User: The target is a copper(I)-binding protein from Microbulbifer: MRGGFVKTALRGLLLAAMSVPALASAGLDVEGYARETLPGASMSAAYLTLRNTGNSARSLQRLELPLHGGARVQIHSTVTEGGISRMRPLAALELPPGGEITMAPGGIHLMLSGAELRAGRKVQLRLYFADGEVLEVGLPVRAITDGVHHDHG

The starting design is an 80-residue minibinder: MKKRFRVKLYDKNGDKIEFSIFIDPERNKLVLPEDGDPTAKTVAFTLAEMLDPDAEVRQISEDEYQAKLSDGKTLEVVEE

Backbone model:
Amino acid sequence: MRGGFVKTALRGLLLAAMSVPALASAGLDVEGYARETLPGASMSAAYLTLRNTGNSARSLQRLELPLHGGARVQIHSTVTEGGISRMRPLAALELPPGGEITMAPGGIHLMLSGAELRAGRKVQLRLYFADGEVLEVGLPVRAITDGVHHDHG
Amino acid sequence: MKKRFRVKLYDKNGDKIEFSIFIDPERNKLVLPEDGDPTAKTVAFTLAEMLDPDAEVRQISEDEYQAKLSDGKTLEVVEE
């Protein structure tokens, strides 16, 4: 009634406890890309699609570039008044259960400053949520164009 | 098939640099919904958002957008 019972019960209980899921923590899908830093520019932009496939609301509150010390990431939205669109900082992004946010030019976007981003490389992005969850995603860095022609007309 | 956008950049003194941008919607999507094509709107906002958090963007015509940067530069984007 000693080691055998304890070992068997502990294996069973640990397996049941260990089956408490990565599924709950995998309830958030994030993908996207960043734009290259243009020559002479001090910043660039990035665009995420965030999908909350879980049952709990999520609040994205802070982002950083963990491999670019001193870089900053800010969430912005676009507001149009009198035919003029201006960007406004957002303190957070709210994702209700089953919600999706797609960032896009002229909408919600990330502004990245203090990092030199080059097309064809990746940039690591770290996301901080109100519940204390941290998520990291690697974003491809894309050029804005397939080519630029001066004096082409 | 690539789309062509003419970009006019005016510095704070009114000096102009003009060039064309070519974008292949299948190779270089500008953060559009999967079924969207690049437009003068998306090019203008992309450039503004890459450059200046204080930029002001406005529509000039159906195919023409302008971005005024806080350093006095102006971008005009026209789809051709």

How does it sit?

Model: The structures and binding effects described here are computed, not measured. The binder's first helix lies against target Y47, M87, P105 and I144. Its second strand pairs with the target's tail around D146, and its third with target S85.

User: Binder I23 grazes the target's tail, and binder F45 rests against target S85, P105 and G106. Would I23V/F45H disrupt binding?

Model: No, predicted binding looks undisturbed. Histidine keeps the contact with target P105 and G106, which may suffice. The starting design remains the current lead.

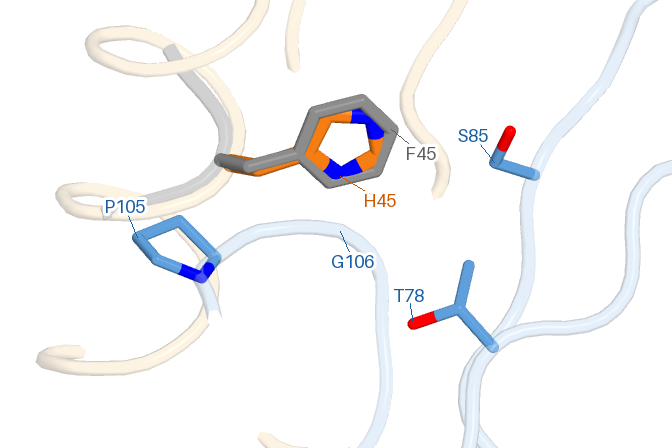
F45H near target T78, S85, P105 and G106, with the old side chain gray, the new one orange and target residues blue. Each close-up shows one of several predicted models, with close polar atoms joined by dashes; the text counts only contacts that most of the models share.

User: Binder E49 hydrogen-bonds to target Y47, H109 and the G106 backbone, while binder D52 brushes target methionines. Determine whether binding rises after E49Q/D52E.

Model: No, it is predicted to fall sharply, and no reliable placement emerges. Those bonds may need glutamate's charge, though D52E could contribute.

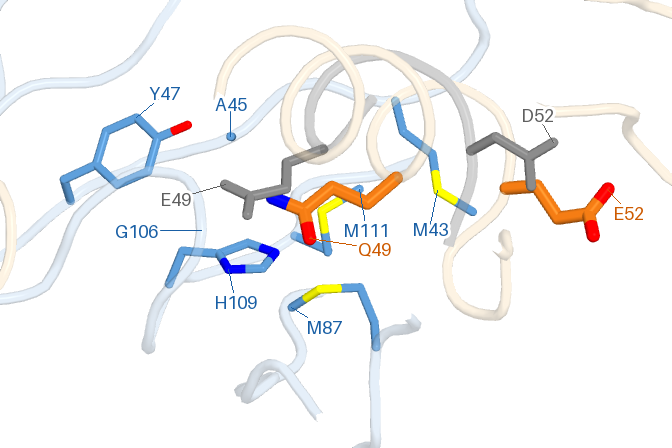
E49Q/D52E near target M43, Y47, M87 and H109.

User: Binder R4 has no stable partner, and binder F45 covers target P105. Will the target be bound less tightly after R4Y/F45H?

Model: Yes, far less tightly in the prediction. The binder shifts, losing backbone bonds to target D146 and H149. Since F45H is tolerated alongside I23V, suspicion falls on R4Y, though neither side chain there makes a lasting contact.

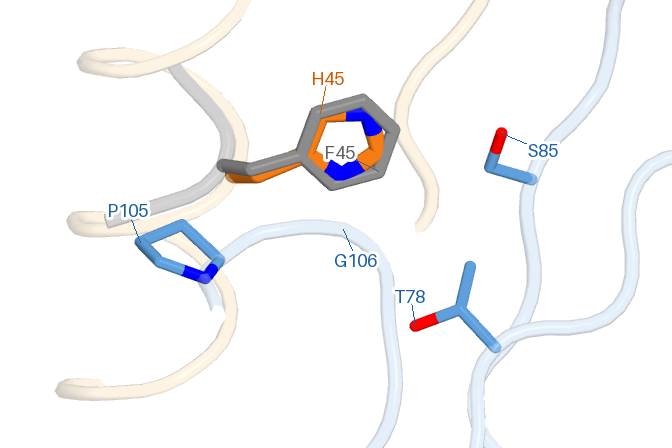
F45H beside target T78, S85, P105 and G106.

User: Binder F22 runs along target T145 to H149, and binder T46 touches target P105 and I144. Does the F22I/T46N variant bind more tightly than the current lead?

Model: Yes, it is predicted to, and it becomes the current lead. Isoleucine retains backbone bonds to target T145 and D146, while asparagine adds hydrogen bonds to target R35 and Y47. Its amide plausibly reaches partners that threonine cannot, though neither change is tested alone. Binder L51 also gains contact with target L38.

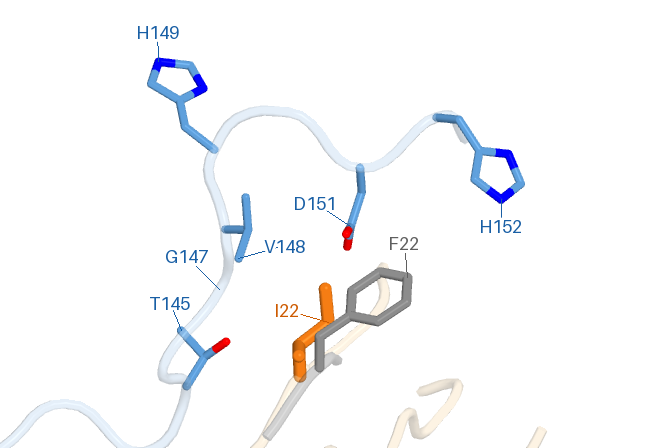
F22I beside target T145, G147 and H149.

User: Binder K2 has no lasting contact, and binder M50 leans on target R35 and L38. Would K2Y/M50E disrupt binding?

Model: Yes, modelled binding weakens. Glutamate bonds to the target's A45 backbone, but binder N46 no longer nestles against target Y47. A charge beside the target's greasy L38 may cost more than the bond repays.

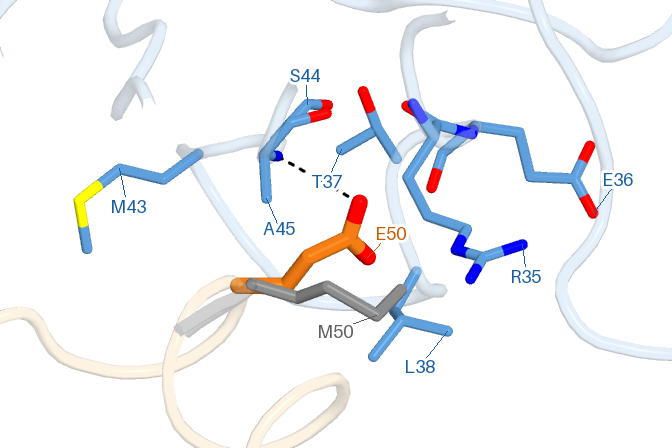
M50E near target R35, L38, S44 and A45.

User: Binder E49 bonds to target Y47 and H109, and binder E56 forms a salt bridge with target R86. Does binding rise after E49L/E56N?

Model: No, computed binding drops steeply, leaving the pose uncertain. Removing both charges probably strips away polar anchors.

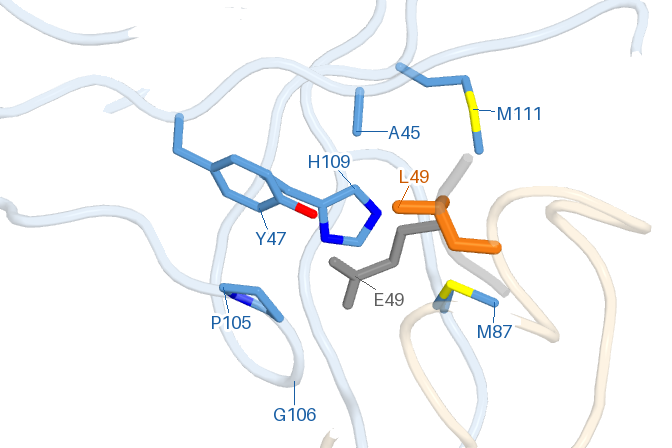
E49L among target Y47, M87, G106 and H109.

User: Binder I21 lies against target T145, and binder R58 skims target G83. Will the hold loosen after I21E/R58K?

Model: Yes, it is expected to loosen greatly. The binder moves, and its backbone bonds to target T145 and D146 disappear. A charge replacing hydrophobic isoleucine may unsettle the strand pairing.

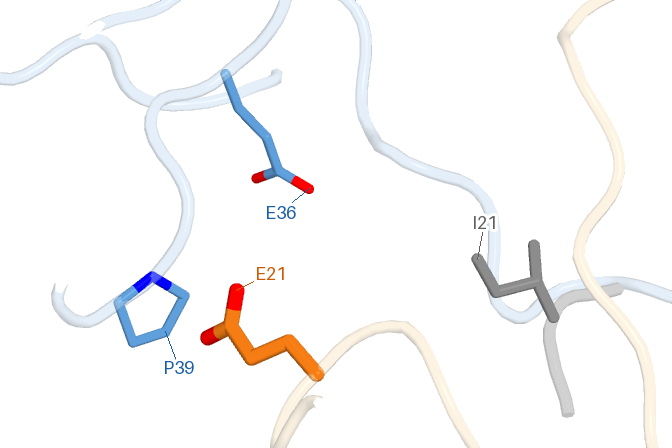
I21E near target E36 and P39, with the old binder laid onto the new pose.

User: Binder N28 hydrogen-bonds to target R35, A143, I144 and D146, and binder F45 contacts target T78, S85, P105 and G106. Does N28L/F45T bind more tightly than the current lead?

Model: No, far less tightly by prediction, with no dependable pose. Leucine's side chain cannot hydrogen-bond and threonine covers less surface, so either could be responsible.

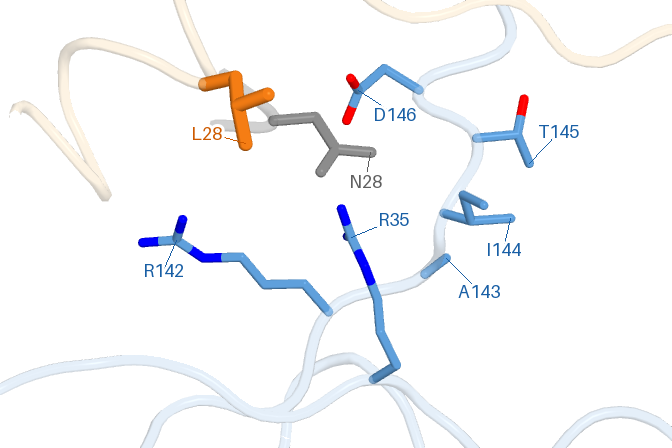
N28L near target R35, I144 and D146, with the variant laid onto the earlier design's pose.

User: Binder F45 sits over target P105, and binder R58 just reaches target G83. Would F45W/R58K disrupt binding?

Model: Yes, predicted binding suffers badly. Tryptophan adds contact with target M87, but binder N46 loses its bond and packing with target Y47. The larger ring may nudge the helix out of place.

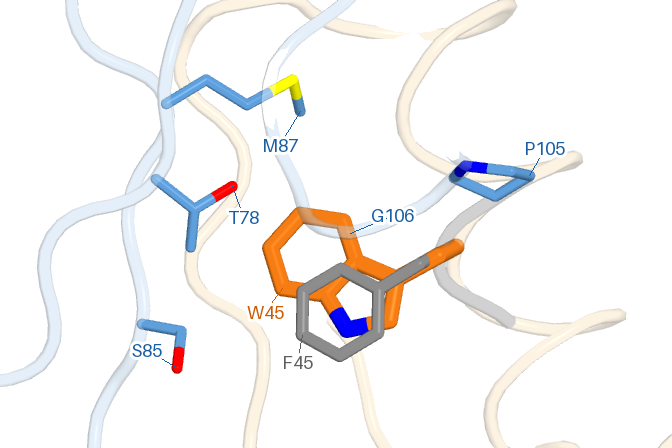
F45W among target T78, S85, M87 and P105.

User: Binder K2 lacks a regular partner, while binder F45 meets target P105 and G106. Determine whether binding rises after K2F/F45R.

Model: No, modelled binding plunges, and the placement is unreliable. Long, charged arginine may suit this patch poorly, although K2F is not ruled out.

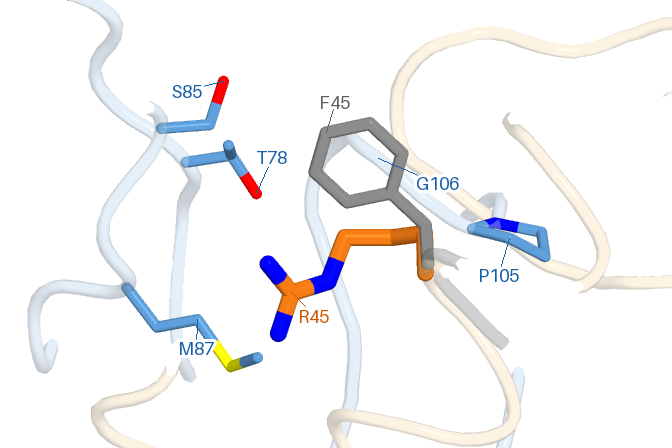
F45R near target M87 and P105, with the variant laid onto the earlier design's pose.

User: Binder R27 now only brushes target R142 and D146, and binder P53 rests on target M43 and M111. Will the target be held less tightly after R27H/P53S?

Model: No, about equally tightly in the prediction, so the current lead stays. Histidine remains peripheral and serine keeps only target M43, suggesting that this edge is tolerant.

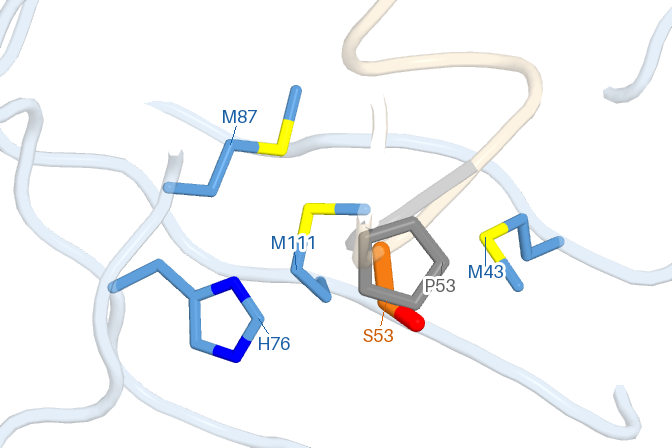
P53S near target M43, H76, M87 and M111.

User: Binder R4 now forms a salt bridge with target D151, and binder L47 touches target I144. Does R4E/L47V bind more tightly than the current lead?

Model: No, it is computed to bind less tightly. The salt bridge vanishes, and valine scarcely reaches target I144. Both the reversed charge and the shorter side chain could matter.

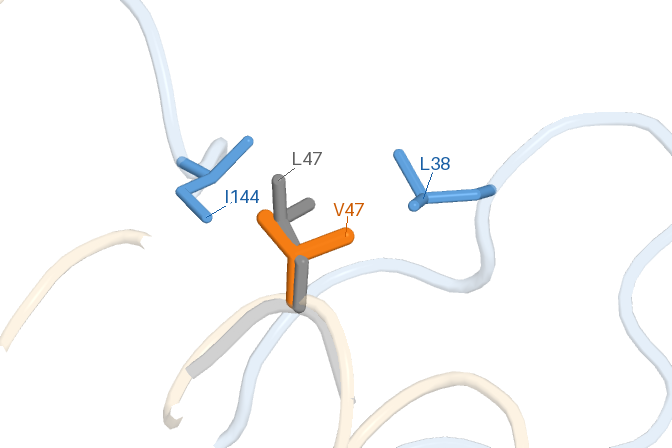
L47V beside target L38 and I144.

User: Binder E49 bonds to target Y47, G106 and H109, and binder P53 meets target M43 and M111. Would E49T/P53V disrupt binding?

Model: Yes, severe disruption is predicted. Valine adds contact with target H76, but threonine makes none of glutamate's hydrogen bonds, probably because it is too short.

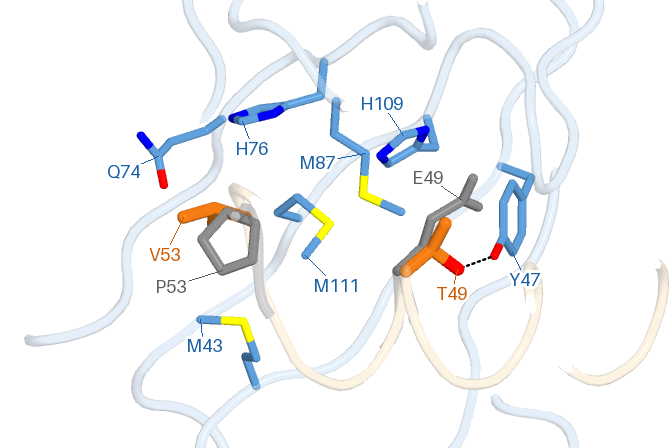
E49T/P53V among target M43, Y47, H76 and H109.

User: Binder F45 covers target P105 and G106, and binder D52 lightly meets target M43, M87 and M111. Does binding rise after F45S/D52I?

Model: No, it falls a long way in the prediction, with no trustworthy pose. Serine may leave the patch uncovered, though D52I could also hurt.

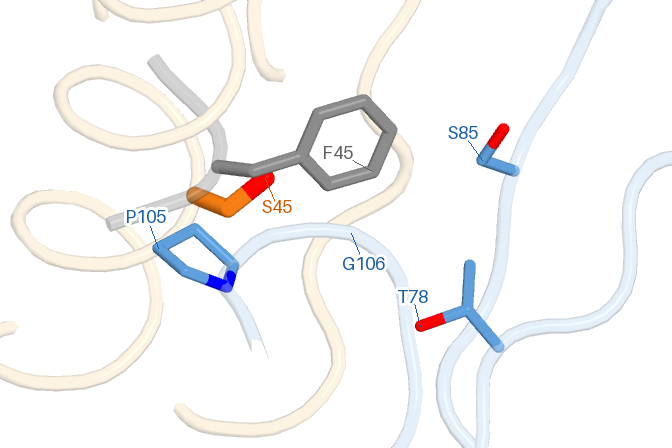
F45S near target S85 and P105, with the variant laid onto the earlier design's pose.

User: Binder I21 contacts target T145, and binder E49 bonds to target Y47, G106 and H109. Will binding be weaker after I21V/E49T?

Model: Yes, it is expected to be much weaker. Valine hardly reaches target T145, and threonine again lacks the hydrogen bonds. Every replacement of binder E49 fares badly, which points to its importance, although each has a companion change.

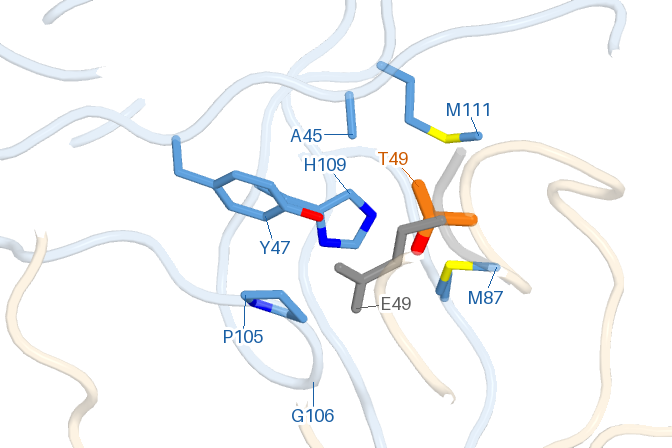
E49T among target Y47, M87, H109 and M111.

User: Binder I23 grazes target I144 and D146, and binder F45 adjoins target S85 and P105. Does I23L/F45Y bind more tightly than the current lead?

Model: No, modelled binding is far weaker. Tyrosine bonds to target S85, but binder N46 loses packing against target Y47 and I144. As with tryptophan, extra bulk may disturb its neighbor.

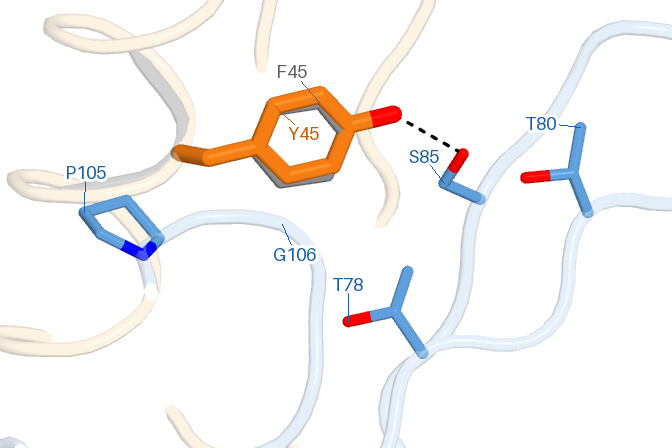
F45Y near target T78, T80, S85 and P105.

User: Binder I22 makes backbone bonds to target T145 and D146, and binder N46 bonds to target R35 and Y47. Would I22L/N46G disrupt binding?

Model: Yes, predicted binding declines. Leucine loses the bond to target D146, and glycine has no amide to offer. Both losses plausibly contribute, and glycine may also loosen the helix.

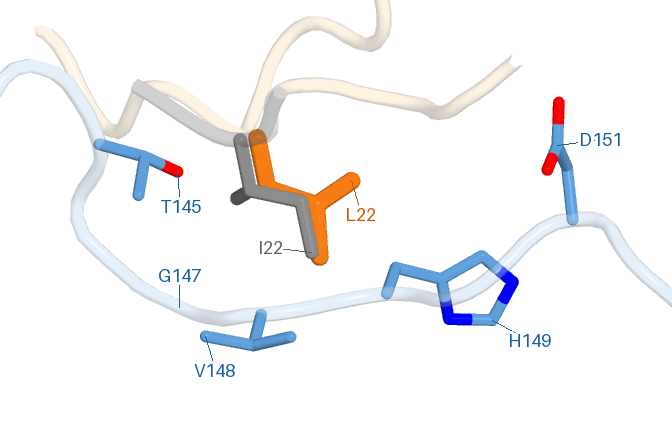
I22L beside target T145, G147 and H149.

User: Binder S20 now has no persistent contact, and binder F45 touches target T78, S85, P105 and G106. Determine whether binding rises after S20E/F45L.

Model: Yes, it rises in the prediction, making this variant the current lead. Leucine keeps target P105 and G106, and the new glutamate only skims target T145. Binder E49 trades its bond to target H109 for one to target T78, and binder R58 settles against target I84. A compact hydrophobic side chain may seat the helix better, but S20E could share the credit.

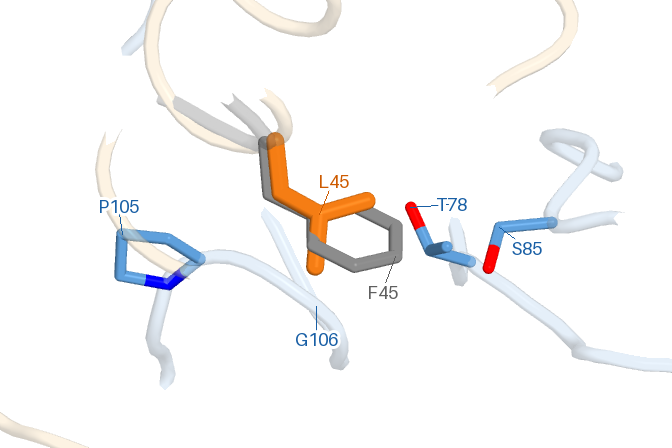
F45L beside target T78, S85, P105 and G106.

User: Which design comes out best overall?

Model: The best predicted binder carries S20E/F22I/F45L/T46N and has a confidently modelled interface: MKKRFRVKLYDKNGDKIEFEIIIDPERNKLVLPEDGDPTAKTVALNLAEMLDPDAEVRQISEDEYQAKLSDGKTLEVVEE

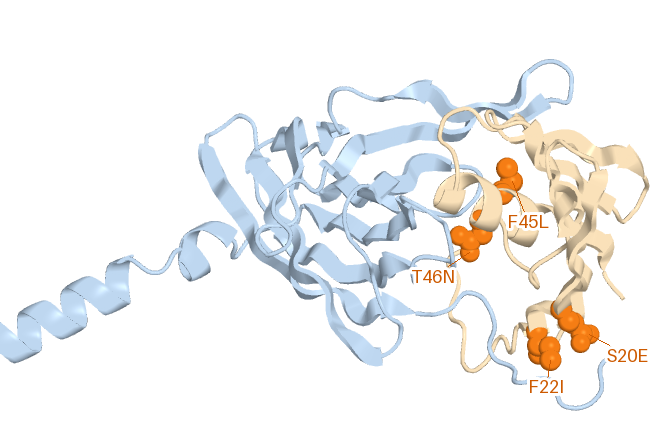
The whole final complex, with the target pale blue, the binder pale orange and side chains that differ from the start as orange spheres.

User: What does this target want from a binder?

Model: The predictions favor a helix that combines polar anchors with modest hydrophobic packing, though paired changes make each assignment an inference. Binder E49 reaches target Y47, T78 and G106, and binder N46 bridges target R35 and Y47. Around them, binder L45 covers target P105 and G106, while binder L47, M50 and L51 line the surface formed by target L38 and I144.

Beside the helix, they favor hydrophobic I21 and I22 on the binder strand that pairs with the target's tail, binder N28 bonding to target R35, and binder E56 facing target R86. Binder positions 27 and 53 look more forgiving.

They argue against replacing binder E49, putting acids at binder positions 21 or 50, or trimming positions 46 and 47. At binder position 45, histidine can be tolerated, but variants with larger rings, arginine or small polar side chains all fare much worse.